# Interface replacements in a minibinder against a Sphingomonas VapA/VapB protein

The target was a VapA/VapB family virulence-associated protein from Sphingomonas, possibly a single domain of it.

Target sequence: MVDTSQDSLATAAEELPQLLGERIPTEAIDSAVAHLDAAASGTGANRYPARGSIASAVILTKCQCTVTNGKTFKGDVWGLATPGGGALIGDVYTDNIDALYANTTAFTLIATPVYTTFIFQDRNGATLGSFQAGSISTVIHPPGGGAGSWH

Starting minibinder: SDDDDEKYITLYLEGKASDVTVEQMAKIDKDEEPSVETVVNIIKDKIKPSVKKNKDGKYILTAPDWGPGKDMKLELDITQISDNEFTVTETIIN

All structures and binding outcomes described here were computed, and none was measured.

## Round 1: Ile47Tyr

In silico, Ile47Tyr sharply lowered affinity for the target relative to the starting design, which remained the reference. Ile47, in the binder's first helix, had rested against the target's Ile59, Trp78 and Gly79. The variant could not be placed on the target with confidence, so its contacts were unknown. Plausibly, this largely nonpolar site had no way to accommodate a hydroxyl at the tip of a rigid ring.

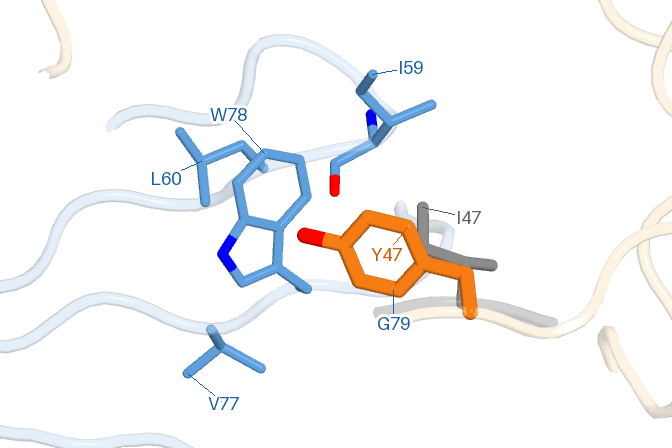
Ile47Tyr, laid onto the earlier pose near target Ile59, Trp78 and Gly79, with the old side chain gray, the new one orange and target residues blue. In every panel, a dashed line is a polar contact in that particular model; a bond that most other predictions lack is treated as absent in the text.

## Round 2: Glu23Asp/Glu90Asp

Given Glu23Asp/Glu90Asp, the model expected essentially unaltered binding, and the reference stood. In the binder's second strand, Glu23 had only grazed target Lys62, whereas Asp23 made a backbone hydrogen bond to it. In the sixth strand, shortening Glu90 exchanged a hydrogen bond to the backbone of target Ile59 for packing against target Val58. These and small shifts elsewhere may have offset one another.

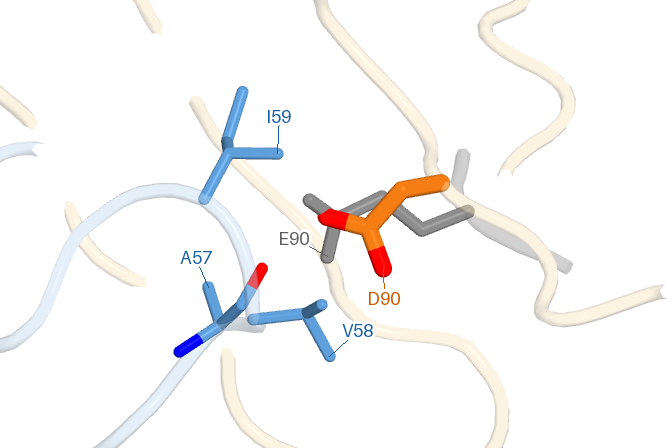
Glu90Asp beside target Ala57, Val58 and Ile59.

## Round 3: Val20Leu

By the model's account, Val20Leu likely had little effect on binding, and it was not retained. Val20, in a binder loop, lay against target Gly84, while the longer leucine met target Ala55 instead. Trading one small nonpolar contact for another suggested some latitude at this position.

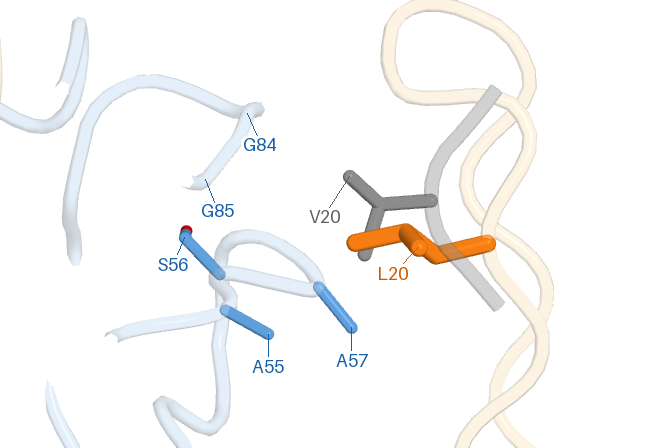
Val20Leu near target Ala55 and Gly84.

## Round 4: Met25Glu/Ala26Val

With Met25Glu/Ala26Val, predicted binding improved over the reference, and this variant took its place. Both positions lay in the binder's second strand. Neither methionine nor glutamate at position 25 held a steady target contact, and Val26 merely brushed target Trp78, which alanine had not steadily reached. The binder's Val20 and Val22 also gained packing on target Ala55.

Valine favors strand conformations and may have steadied this segment, but the contacts explained little, and neither replacement could be credited alone.

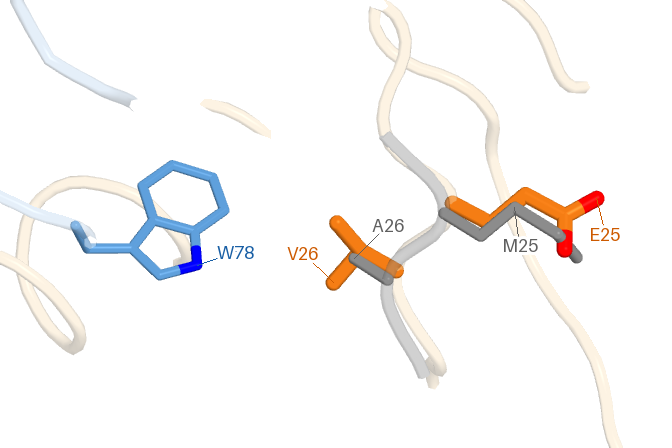
Met25Glu/Ala26Val, shown with target Trp78.

## Round 5: Leu13Val/Ile47Phe

When Leu13Val/Ile47Phe was introduced, computed binding stayed about level, and the pair was set aside. In the binder's first strand, Val13 kept leucine's contact with target Ile59 but touched target Ala57 in place of Leu60. Phe47 covered the same target residues as isoleucine in the reference: Ile59, Trp78, Gly79 and Leu80.

An aromatic ring could therefore fit at position 47, at least in this background. That pointed toward the hydroxyl as tyrosine's liability in round 1.

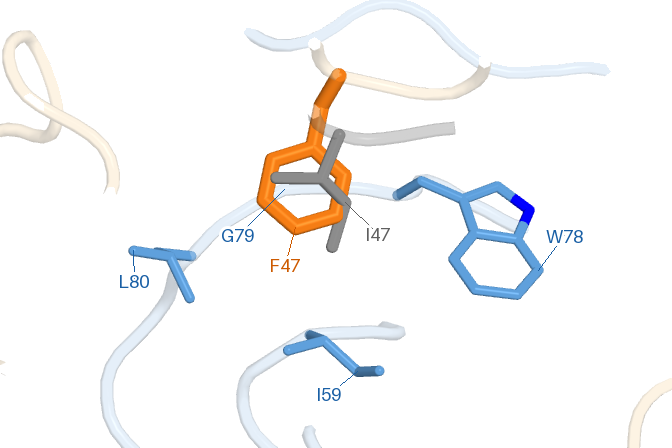
Ile47Phe beside target Ile59, Trp78, Gly79 and Leu80.

## Round 6: Leu13Asp/Ile43Met

As far as predicted binding went, Leu13Asp/Ile43Met was severely detrimental, and it was discarded. The binder's Leu13 had packed against target Ile59 and Leu60, and Ile43, in the first helix, against the same Ile59. No reliable pose emerged for the variant. A carboxylate is costly to strip of water against aliphatic side chains, which made Asp13 the likelier cause, although the flexible Met43 was never tested separately.

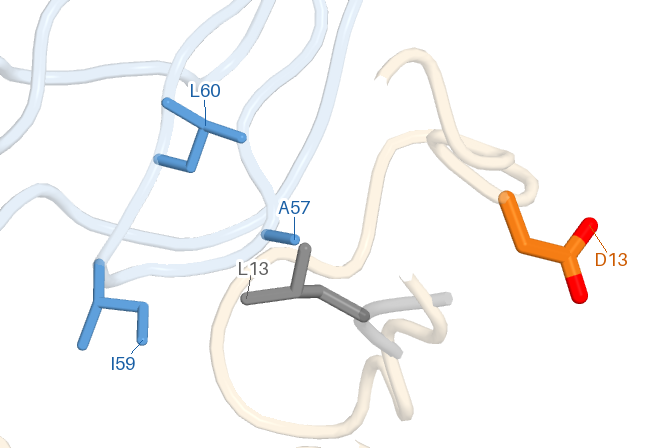
Leu13Asp, laid onto the earlier pose near target Ala57, Ile59 and Leu60.

## Round 7: Ile42Val

In silico, Ile42Val left affinity about the same, and the reference was kept. Ile42, in the binder's first helix, only skimmed target Trp78, and the shorter valine made no steady contact. The binder's Leu13 also lost its contact with target Leu60, and its Gln24 a hydrogen bond to target Asp76. None of these interactions appeared to be essential.

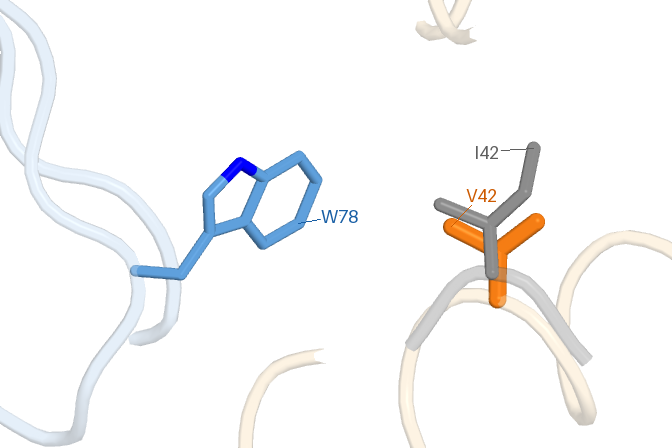
Ile42Val near target Trp78.

## Round 8: Gln24Val/Gly67Ile

Given Gln24Val/Gly67Ile, the model expected improved binding, and the variant became the reference. Gln24, in the binder's second strand, had packed on target Leu60 and hydrogen-bonded to target Lys62 and Asp76. Valine gave up those bonds, kept Leu60 and added target Trp78. In a binder loop, Ile67 reached target Pro25 and Pro142, where glycine had offered no steady contact. Elsewhere, the binder's Val22 left target Ala55, and its Glu90 lost the hydrogen bond to the target's Ile59 backbone.

Exposed hydrogen bonds compete with water, so added nonpolar burial could reasonably have outweighed their loss. The share due to each replacement remained unknown.

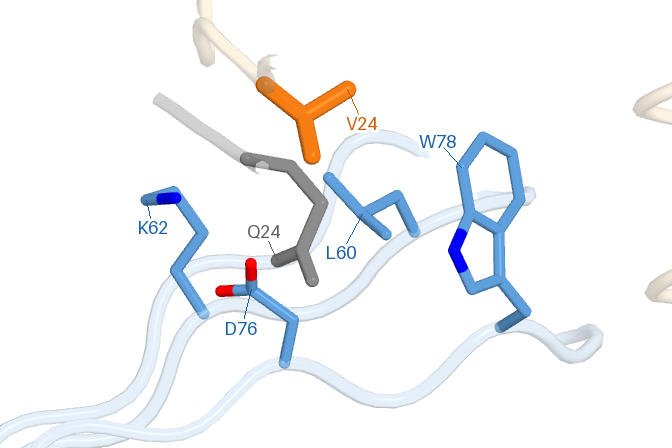
Gln24Val among target Leu60, Lys62, Asp76 and Trp78.

## Round 9: Glu90Lys

By the model's account, Glu90Lys likely diminished binding, and it was not carried forward. The binder's Glu90 now made only glancing contact with target Ala57, Val58 and Ile59. Lysine packed on Ala57 and Val58, and the binder's Leu13 also gained Ala57, so the contacts alone did not explain the decline. Holding a positive charge against this nonpolar loop may have cost more than the packing returned.

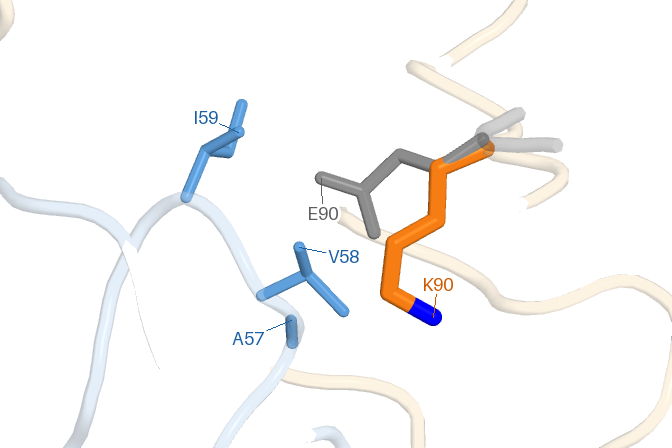
Glu90Lys beside target Ala57, Val58 and Ile59.

## Round 10: Ile47Pro/Trp66Tyr

With Ile47Pro/Trp66Tyr, predicted binding deteriorated greatly, and the reference was unchanged. The binder's Ile47 had contacted target Ile59, Trp78, Gly79 and Leu80, while Trp66, in a loop, had spread over target Leu80, Ala81 and Pro142. The model found no convincing arrangement for the new complex. Proline lacks the amide hydrogen used in helical bonding and may have distorted the helix, while tyrosine offered less ring surface than tryptophan. Either could have contributed.

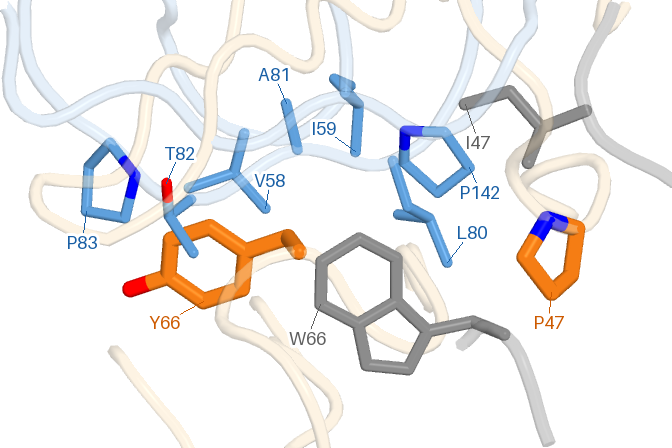
Ile47Pro/Trp66Tyr, laid onto the earlier pose near target Ile59, Leu80, Ala81 and Pro142.

## Round 11: Lys46Asp

When Lys46Asp was introduced, computed binding fell steeply, and the replacement was dropped. Lys46, in the binder's first helix, had lain against target Trp78, and the variant's pose was too uncertain to interpret. Lysine can lay its methylene chain along an indole ring and may add a cation–π attraction. Aspartate offers neither and is also a poor helix former, any of which could account for so large an effect from a lone replacement.

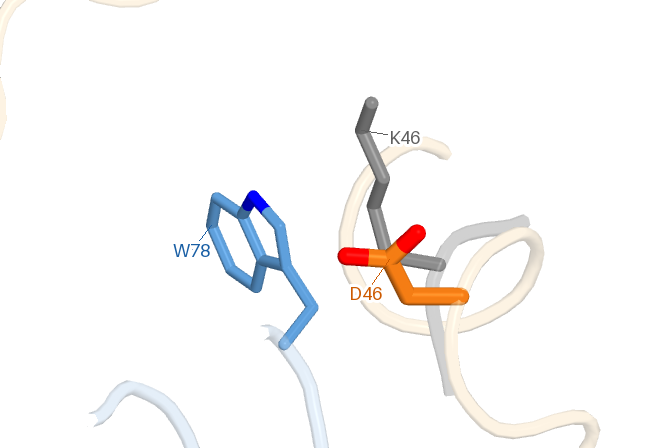
Lys46Asp, laid onto the earlier pose beside target Trp78.

## Round 12: Glu90Ile

As far as predicted binding went, Glu90Ile was beneficial, and it entered the reference. Where the binder's glutamate had only grazed the target loop, isoleucine packed against its Val58 and Ile59. The binder's Ala63 gained contact with target Leu80, its Val22 moved from target Ala57 to Ala55, and its Val26 and Ile42 came away from target Trp78.

Aspartate and lysine had also reached target Val58 without a predicted benefit. The advantage thus probably came from meeting that surface with an uncharged, branched side chain well suited to a strand.

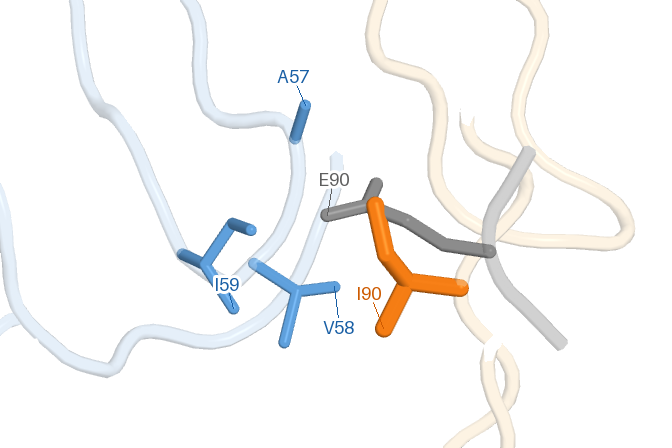
Glu90Ile beside target Ala57, Val58 and Ile59.

## Round 13: Ile67Trp/Ile92Tyr

In silico, Ile67Trp/Ile92Tyr lowered affinity, and the pair was not adopted. In the current reference, the binder's Ile67 lay on target Pro25 and Ala28. Tryptophan turned instead to target Leu80, Ala81 and Pro142. In the sixth strand, Tyr92 preserved isoleucine's contact with target Val58 and added a hydrogen bond to the backbone of target Ala81.

Meanwhile, the binder's Ala63 and Met72 lost target Leu80, and its Trp66 lost target Pro142. The new tryptophan seemed to compete with its neighbors for surface they already covered, although a cost from Tyr92 could not be excluded.

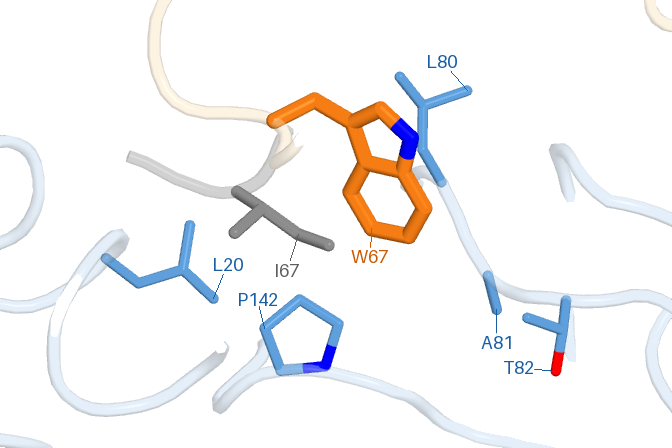
Ile67Trp near target Leu80, Ala81 and Pro142, with the old binder laid onto the new pose.

## Round 14: Ile47Val/Trp66Gln

Given Ile47Val/Trp66Gln, the model expected diminished binding, and the reference held. The binder's Val47 retained only target Leu80, losing Ile59, Trp78 and Gly79. Its Gln66 retained only target Pro142, losing Leu80, Ala81 and Thr82. The binder's Leu13 and Ile67 also lost some packing, while its Ile92 gained target Pro83. Both smaller side chains apparently left nonpolar surface uncovered, though their separate costs were unresolved.

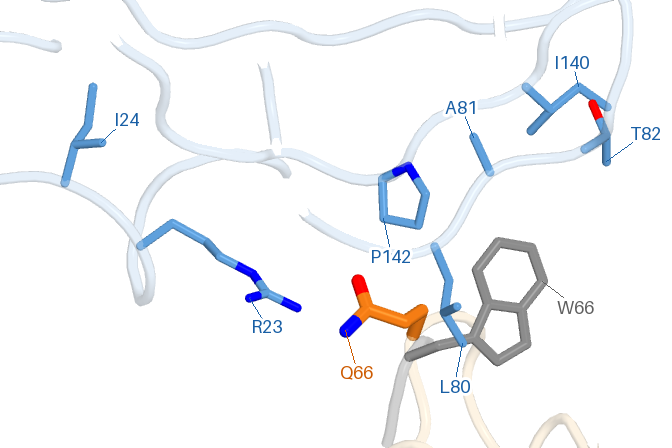
Trp66Gln near target Leu80, Ala81, Thr82 and Pro142.

## Round 15: Ser18Ala/Leu74Glu

By the model's account, Ser18Ala/Leu74Glu likely weakened binding a great deal, and it was discarded. In a binder loop, Ala18 touched target Pro83 just as serine had. In the fifth strand, Glu74 kept leucine's contact with target Val58 and also reached target Leu80. Despite that wider reach, a carboxylate against aliphatic side chains was the more plausible cause of the decline, though the pairing prevented a firm assignment.

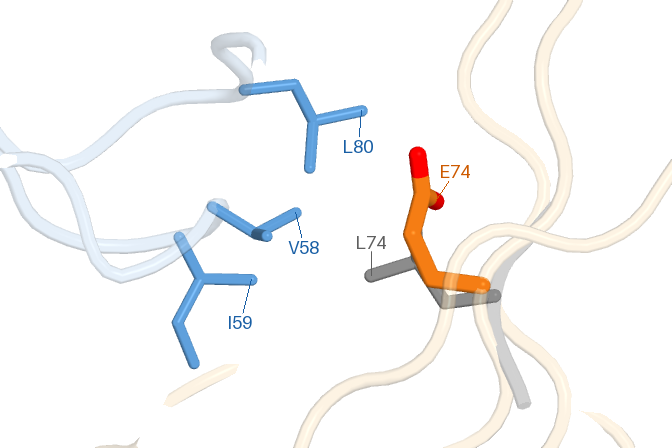
Leu74Glu beside target Val58, Ile59 and Leu80.

## The final design

The best design was the round 12 variant, carrying Gln24Val/Met25Glu/Ala26Val/Gly67Ile/Glu90Ile. It was predicted to bind far better than the starting design, and its interface was modelled with confidence.

Final sequence: SDDDDEKYITLYLEGKASDVTVEVEVKIDKDEEPSVETVVNIIKDKIKPSVKKNKDGKYILTAPDWIPGKDMKLELDITQISDNEFTVTITIIN

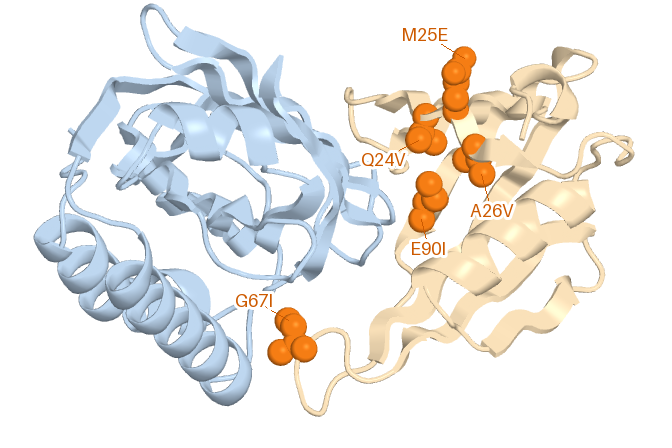
The final complex, with the target pale blue, the binder pale orange and side chains that differ from the start as orange spheres.

## What the target asked of a binder

The predictions favored close nonpolar coverage of the target's Val58, Ile59, Leu60, Trp78 and Leu80. Binder positions 13, 43, 74 and 90 served the Val58–Leu60 stretch with aliphatic side chains, with the clearest evidence for isoleucine at 90. Position 47 bridged target Ile59 and Trp78–Leu80 and suited isoleucine or phenylalanine. Target Trp78 was further covered by the binder's Val24 and Lys46. In the binder loop, the favored arrangement was a broad tryptophan at 66, over target Leu80 and Pro142, beside an isoleucine at 67 facing target Pro25 and Ala28. Binder positions 20 and 42 tolerated conservative changes.

The predictions disfavored tyrosine at binder position 47, aspartate at 46 and lysine at 90. Paired replacements also argued, less conclusively, against acids at 13 and 74, proline or valine at 47, smaller side chains at 66, and added aromatic bulk at 67 and 92. Overall, the model preferred well-fitted hydrophobic side chains on this surface, and extra contacts or hydrogen bonds did not by themselves signal stronger predicted binding.